An arginine on one of the target's loops, surrounded by antibody light-chain side chains, is the landmark of this site. The target is a bacterial KTSC domain-containing protein, and the binder is an antibody Fv. All structures and outcomes here come from computation, and none has been measured in the laboratory.

Target: MERYKNTGGNSGISFFETGTDYILVKFSDTARPYKYSYQKAGCCHVEKMKALARKGSGLNTYINQYVKDLYD

Starting design: VH: QVQLVQSGAEVKKPGASVKVSCKASGYTFTGYYINWVRQAPGQGLEWMGWIDLDSGKTNYAQKVQGRVTMTADTSTSTAYMDLRSLRSDDTAVYYCARNSYDSETKSWLRLDVWGQGTTVTVSS VL: DIVMTQTPLSLSVTPGQPASISCKSSQSLLESDGKSYLYWYLQKPGQPPQLLIYEASNRFSGVPDRFSGSGSGTDFTLKISRVEAEDVGIYYCMQGDQYPLTFGQGTKVEIK

In silico complex, binder last:
């Protein structure tokens, strides 16, 4: 997994990993990682999440607003 | 080659504090969490919390919340656990342990390397 | 908190014979990703615990193939196909699904 930079300093995300059709997100306050796939969350959401993950800000807010329960 | 080496045994009175160190070698110190786990004499294992060595973020078990502070010094690759307001039931061996991630199996490895343990005795 | 219950709490085994330890969780450790977040550790006398099995069935690097983990959801088993003298100690299961991380009470394995 890669470190989530957390440039805002207030995110609850520690790590992420991207695949062709998914993103894995490790939240600081949950014990296991969560997978967001094209099949469950849709390709547009997953690709936006990958972009936010690489940027290092906004990912947790995006998840809470748009994909909160759309994990595998 | 990967090692966690802890500070030596401590004897304390109730109400005192103890600070246990955990020095890492053989891997990138800031790459993962350091967990603290304790074991009372003749009893099982109790997770106390972790520190994210990159961000300094912590997660404490509720039982020790408010009495524990976990910190790190990245320049010496050393994690610290400071437990305050000690009680006799804090008598235990305190372990540090890291977690890691296996990219081939995409698996979160838990507590894959442990320190040797630090005995803390709290007696009146 | 997820309660982890191990049975038996103590086990005496003739050398070369198999051993089996059960671990039950108060909640399912199986998540929608298909993984069960269950871990096995061995604490040999005078040593810290060491990881044996991660995510229910995967052997950690360097762990002999006589150790195997199985199970899913709430019911898990650690098997030792032929117990050796170096296998004595206390075995713990741990759940890694939710904080706080919690351990079973331990199963002491001895040679008789």
């Amino acid at each position: 997994m890669e470190r989530y930079k957390n440039t805002g300093g207030n995110s609850g995300i520690s790590f992420f990993e991207t695949g062709t059709d998914y993103i894995l997100v490790k939240f600081s306050d949950t014990a296991r990682p969560y997978k967001y796939s094209y099949q469950k969350a849709g390709c547009c959401h997953v690709e936006k999440m990958k972009a936010l993950a690489r940027k290092g800000s906004g990912l947790n807010t995006y998840i809470n607003q748009y994909v909160k329960d759309l994990y595998d | 080659q990967v090692q966690l080496v802890q500070s030596g045994a401590e004897v304390k009175k109730p109400g005192a504090s103890v600070k246990v160190s955990c020095k890492a070698s053989g891997y990138t110190f800031t790459g993962y969490y350091i967990n603290w786990v304790r074991q009372a004499p003749g009893q099982g294992l109790e997770w106390m919390g972790w520190i994210d060595l990159d961000s300094g973020k912590t997660n404490y078990a509720q039982k020790v919340q408010g009495r524990v502070t976990m910190t790190a010094d990245t320049s010496t690759s050393t994690a610290y656990m400071d437990l305050r307001s000690l009680r006799s039931d804090d008598t235990a061996v305190y372990y540090c342990a890291r977690n890691s991630y296996d990219s081939e199996t995409k698996s979160w490895l838990r507590l894959d390397v442990w320190g040797q343990g630090t005995t803390v005795t709290v007696s009146s | 908190d997820i309660v982890m219950t191990q049975t038996p709490l103590s086990l005496s085994v003739t050398p070369g014979q198999p051993a089996s330890i059960s671990c039950k969780s108060s909640q399912s450790l199986l998540e929608s990703d298909g993984k069960s977040y269950l871990y096995w550790y061995l604490q040999k006398p005078g040593q810290p615990p060491q990881l044996l099995i991660y995510e229910a069935s995967n052997r950690f690097s360097g762990v002999p193939d006589r150790f195997s983990g199985s199970g899913s959801g709430t019911d898990f088993t650690l098997k030792i196909s032929r117990v050796e003298a170096e296998d004595v100690g206390i075995y713990y299961c741990m759940q890694g699904d939710q904080y706080p991380l919690t351990f079973g009470q331990g199963t002491k394995v001895e040679i008789k």

Binder residues carry HC (heavy chain) or LC (light chain), numbered sequentially along each chain; unprefixed residues are the target's. The light chain meets that arginine, R32, while the heavy chain covers R3 and the strand residues S14, F15, E17 and K26. Each variant is made from the current lead and compared with it.

Problem: HC S55, in CDR-H2, has no steady target contact. Where does HC S55D stand in predicted binding?

Solution: Ahead, and it becomes the current lead. The aspartate only grazes N6, too little to explain the gain.

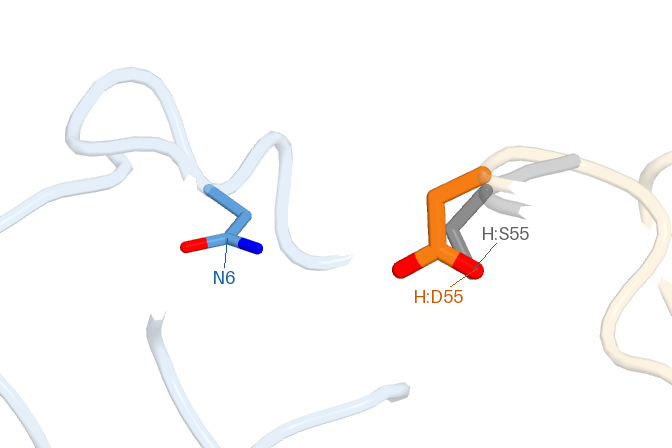
HC S55D near N6, with the old side chain gray, the new one orange and target residues blue. These views use one predicted model apiece and draw its polar contacts as dashes; only those that persist from model to model count as bonds in the text.

Problem: HC R110, in CDR-H3, hydrogen-bonds to the A31 backbone, and LC Y37, in CDR-L1, packs against R32. Does HC R110K + LC Y37P weaken the modelled interaction?

Solution: Yes, and both edits are dropped. Lysine keeps the backbone bond, but proline loses R32. The LC D33 salt bridge to R32 and HC Y33's packing on S14 also go. A disrupted cradle around R32 is a plausible cause, though neither edit is isolated.

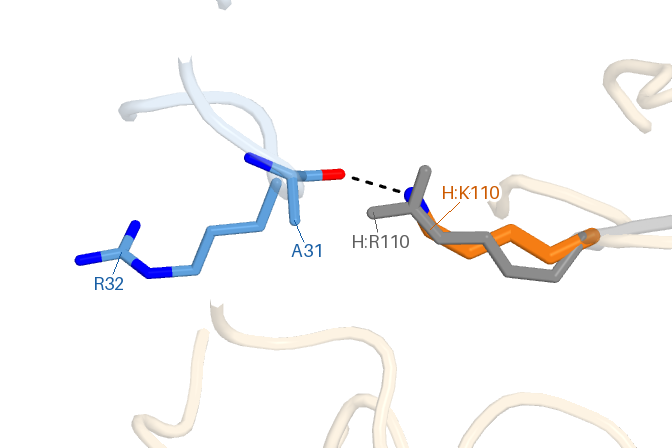
HC R110K beside A31 and R32.

Problem: HC R110 bonds to the A31 backbone, and LC Q98, in CDR-L3, grazes A31. Should HC R110L + LC Q98E leave predicted binding intact, or change it?

Solution: Change it, for the better, and both edits are kept. Each new residue merely brushes A31, so the backbone bond appears dispensable. Less positive charge near R32 might help, but the contacts give no clear reason.

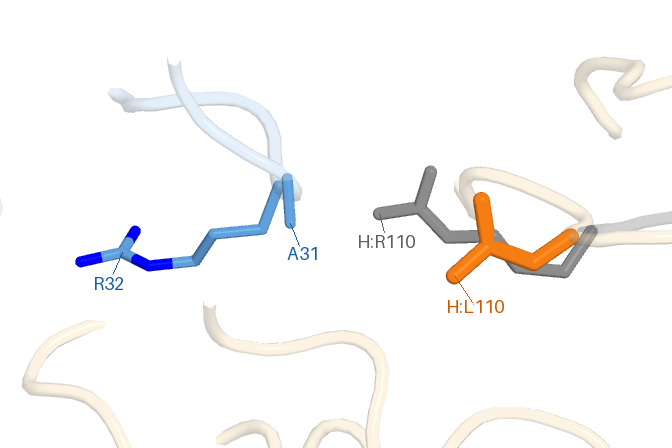
HC R110L beside A31 and R32.

Problem: HC Y33, in CDR-H1, hydrogen-bonds to S14 and K26 and packs against S14 and F15. With HC Y33R, would the binder be expected to hold more firmly?

Solution: No, far less firmly, and the edit is discarded. The complex can no longer be modelled with confidence. Arginine probably cannot replace the ring against F15, and it would bring positive charge toward K26.

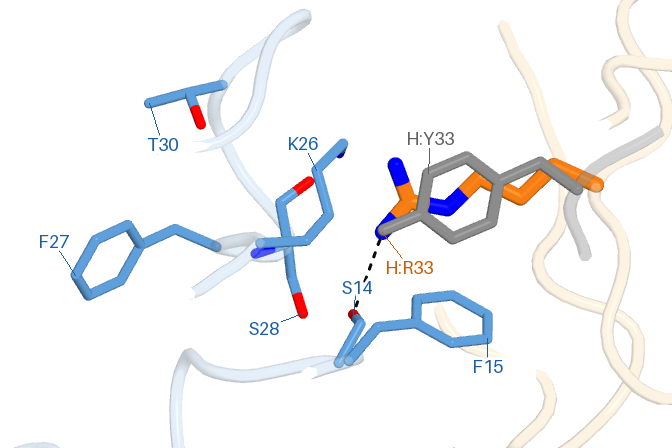
HC Y33R with S14, F15, K26 and nearby target residues.

Problem: HC K57, in CDR-H2, rests against S28. What is the predicted effect of HC K57N?

Solution: No real change, so the current lead stays. The shorter asparagine hardly reaches S28, suggesting that this contact contributes little.

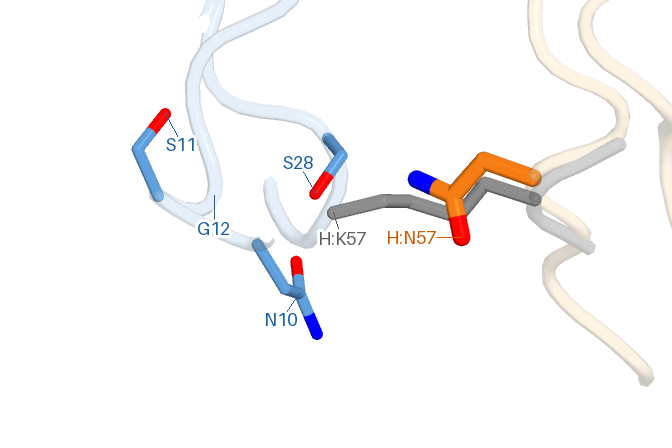
HC K57N near N10, S11, G12 and S28.

Problem: LC E98 skims A31. Where does the reversal LC E98Q stand in predicted binding?

Solution: Level with the current lead, which keeps glutamate. Glutamine skims A31 too. Charge here seems unimportant, which points to HC R110L as the source of the earlier paired gain.

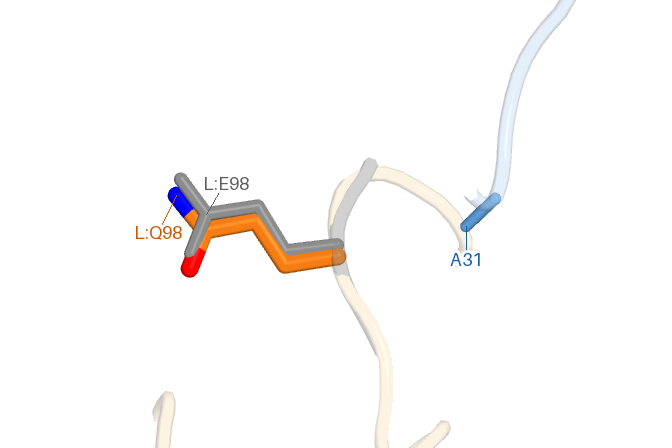
LC E98Q beside A31.

Problem: HC D54, in CDR-H2, packs against R3 and forms a salt bridge with it, while LC Y99, in CDR-L3, lies across D29, T30 and A31. Does HC D54Q + LC Y99N weaken the modelled interaction?

Solution: Yes, greatly, and neither edit is kept. Glutamine still packs against R3 and hydrogen-bonds to it and the Y4 backbone. Asparagine offers only a bond to the D29 backbone, and HC Y33 shifts from F15 toward F27 and S28. Lost aromatic coverage may outweigh the new bonds, although either edit could be responsible.

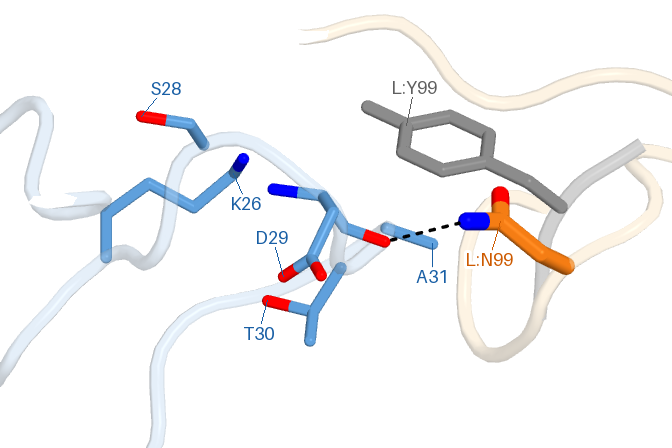
LC Y99N with K26 and the S28 to A31 loop.

Problem: HC Y32, in CDR-H1, bonds to the M1 backbone and packs against F15. HC K57 touches S28, and LC E31, in CDR-L1, packs against R32 and pairs with its charge. Should HC Y32R + HC K57V + LC E31Q leave predicted binding intact, or change it?

Solution: Change it, much for the worse, so all are dropped. The arginine scarcely touches F15, valine loses S28, and glutamine holds R32 through packing and a hydrogen bond. Losing a ring and a salt bridge could both hurt, but their shares are unknown.

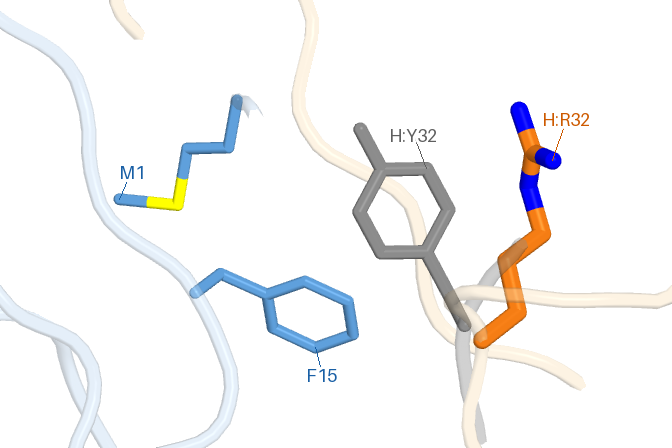
HC Y32R near M1 and F15.

Problem: HC Y32 contacts M1 and F15. With HC Y32A alone, would the binder be expected to hold more firmly?

Solution: No, much less firmly, and tyrosine stays. Alanine makes no steady contact, and hydrogen bonds from HC T30 to R3 and HC K106 to Y22 disappear. These wider losses suggest that the ring also helps position the heavy-chain loops.

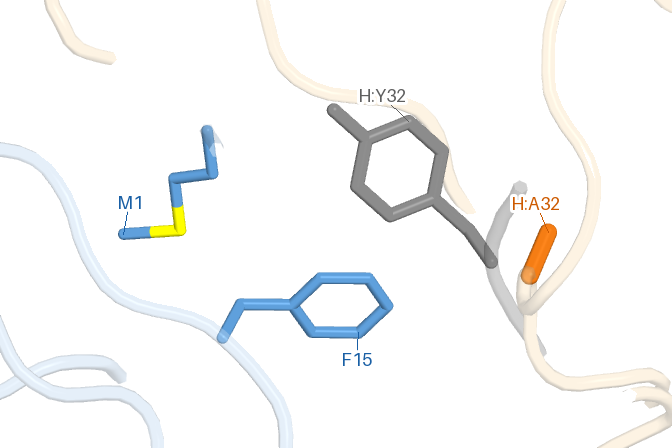
HC Y32A near M1 and F15.

Problem: HC Y101, in CDR-H3, packs against M1, E17 and L24 and hydrogen-bonds to E17. LC S32, in CDR-L1, bonds to the D72 backbone. What is the predicted effect of HC Y101H + LC S32Y?

Solution: A loss in binding, so the pair is dropped. Histidine bonds to the M1 backbone and packs against M1 and F15, leaving E17 and L24. The new tyrosine rests on D72 without the hydrogen bond. Histidine may be too short for this patch, though either edit could contribute.

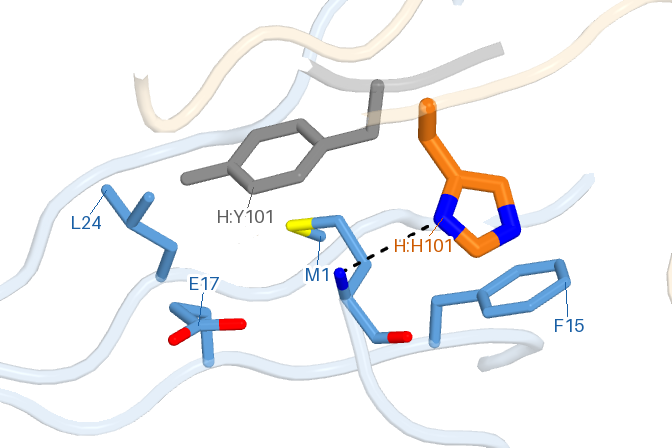
HC Y101H among M1, F15, E17 and L24.

Problem: HC L109, in CDR-H3, has no steady target contact. Where does HC L109G stand in predicted binding?

Solution: Ahead, and it becomes the current lead. Glycine makes no contact either, but neighboring HC W108 gains a hydrogen bond to the A31 backbone. Extra backbone freedom may let the tryptophan settle better.

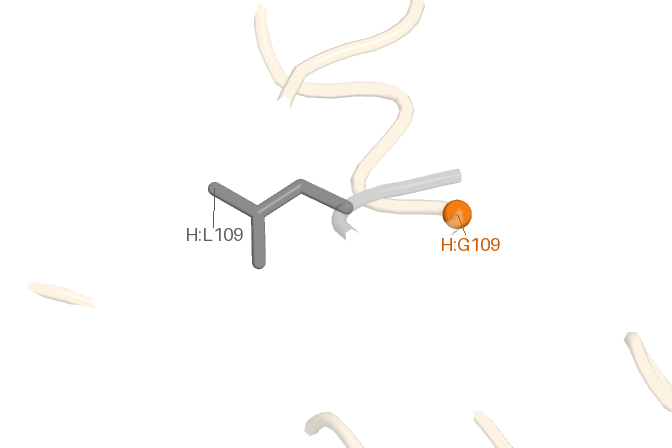
HC L109G, with no target residue close enough to draw.

Problem: HC D55 and HC L110 now lack steady contacts, and LC E98 grazes A31. Does reverting them with HC D55S + HC L110R + LC E98Q weaken the modelled interaction?

Solution: No, it is essentially unaffected, and the current lead stands. Only the glutamine brushes the target, at A31. The earlier gains may depend on context and matter less with HC G109 present.

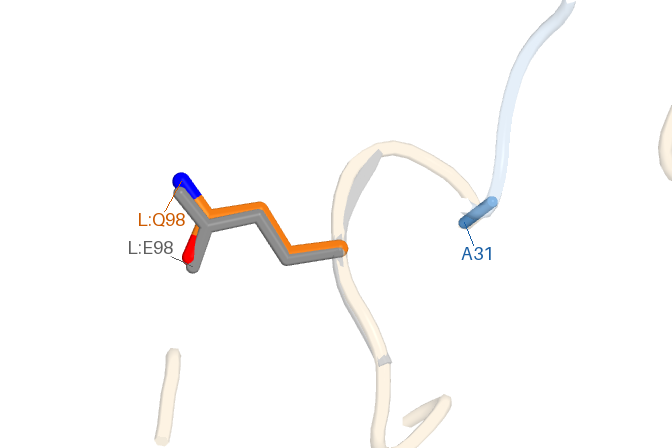
LC E98Q next to A31.

Problem: HC S107 and HC L111, in CDR-H3, have no steady contacts, while LC D97, in CDR-L3, now only skims A31 and R32. Should HC S107A + HC L111M + LC D97S leave predicted binding intact, or change it?

Solution: Change it, for the better, and all three carry forward. Alanine and methionine stay off the target, and serine just grazes A31. The contacts neither explain the gain nor single out an edit.

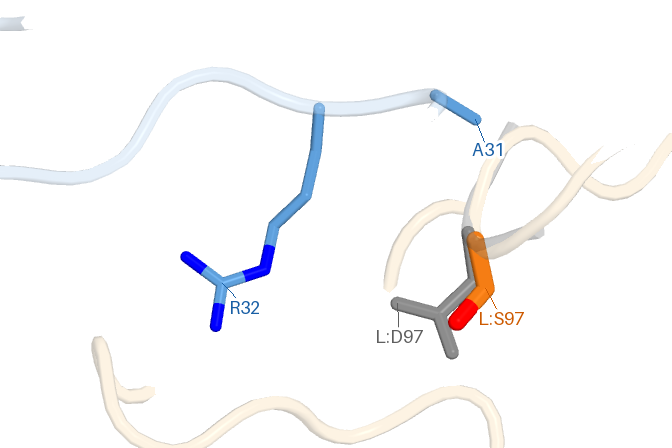
LC D97S near A31 and R32.

Problem: HC D52, in CDR-H2, forms a salt bridge with R3. With HC D52W, would the binder be expected to hold more firmly?

Solution: No, far less firmly, so aspartate stays. Tryptophan packs against S14 and F15, while HC G31 loses its backbone bond to R3 and HC Y32 loses M1. The new packing apparently cannot compensate for the missing charge pair and the crowding of neighbors.

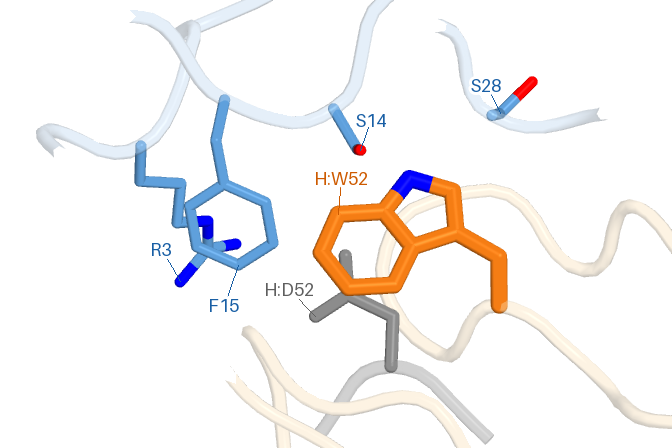
HC D52W among R3, S14, F15 and S28.

Problem: HC Y101 contacts M1, E17 and L24, and LC S32 now hydrogen-bonds to both R32 and the D72 backbone. What is the predicted effect of HC Y101G + LC S32E?

Solution: A large loss, and both edits are discarded. Glycine hardly touches M1, while glutamate lies against Y71 and D72 without serine's bonds. Removing the ring probably leaves a gap, and an acid beside D72 may be repelled, but the effects cannot be separated.

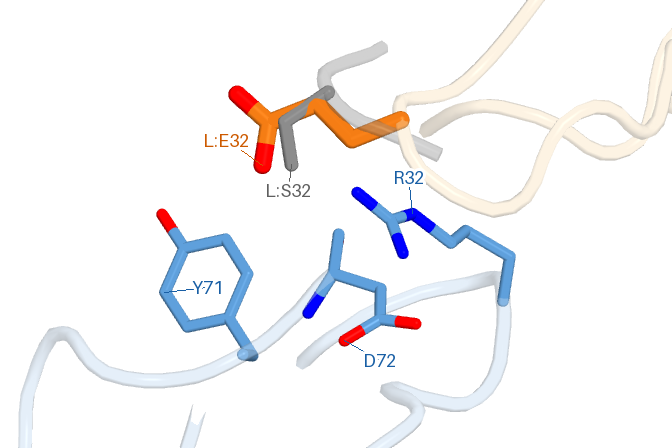
LC S32E near R32, Y71 and D72.

Problem: HC L53, in CDR-H2, grazes R3, and HC D54 packs against R3 and forms a salt bridge with it. Where does HC L53P + HC D54Y stand in predicted binding?

Solution: Ahead, and both edits are kept. Proline makes no steady contact, while tyrosine packs against R3 and K5 and bonds to the K5 backbone. The ring may suit these long basic side chains, and proline may stiffen the loop; neither is tested alone. The gain comes despite losing this salt bridge and HC Y32's contacts with M1.

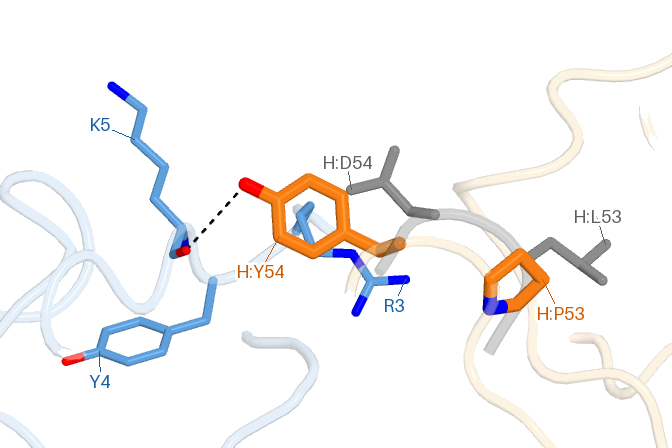
HC L53P + HC D54Y beside R3, Y4 and K5.

This variant is the overall best, with a confidently modelled interface and predicted binding far better than the start. It carries HC L53P + D54Y + S55D + S107A + L109G + R110L + L111M and LC D97S + Q98E.

Final design: VH: QVQLVQSGAEVKKPGASVKVSCKASGYTFTGYYINWVRQAPGQGLEWMGWIDPYDGKTNYAQKVQGRVTMTADTSTSTAYMDLRSLRSDDTAVYYCARNSYDSETKAWGLMDVWGQGTTVTVSS VL: DIVMTQTPLSLSVTPGQPASISCKSSQSLLESDGKSYLYWYLQKPGQPPQLLIYEASNRFSGVPDRFSGSGSGTDFTLKISRVEAEDVGIYYCMQGSEYPLTFGQGTKVEIK

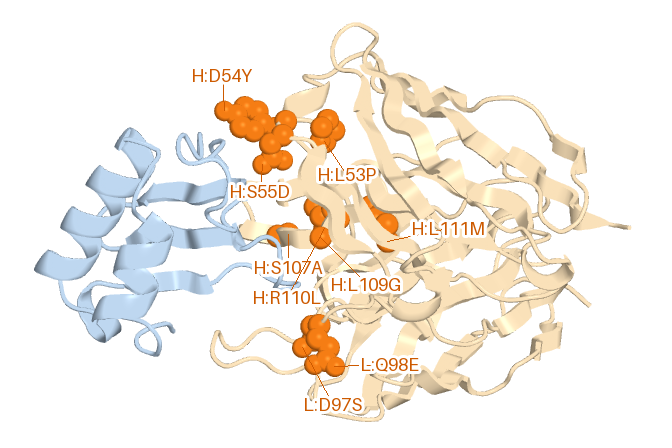
The final complex, with the target pale blue, the binder pale orange and side chains that differ from the start as orange spheres.

The predictions favor aromatic coverage of the target's strands and adjoining loops. Single edits support tyrosines at HC Y32 and HC Y33, although the former's role may be indirect. Combined edits suggest keeping HC Y101 against M1, E17 and L24, LC Y99 across D29 to A31, and LC Y37 against R32. HC W108, never edited, spans M1, F15, K26 and P33.

The predictions also favor complementary partners for the target's charges. R3 takes an acid at HC D52, with HC Y54 alongside, and E17 pairs with HC K106. R32 sits among the acidic LC E31 and LC D33 and the small, polar LC S32. Glycine is favored at HC G109, while HC K57 and LC E98 tolerate the amides tried. The changes to avoid are trading the interface tyrosines for small or charged residues and putting bulk in place of HC D52.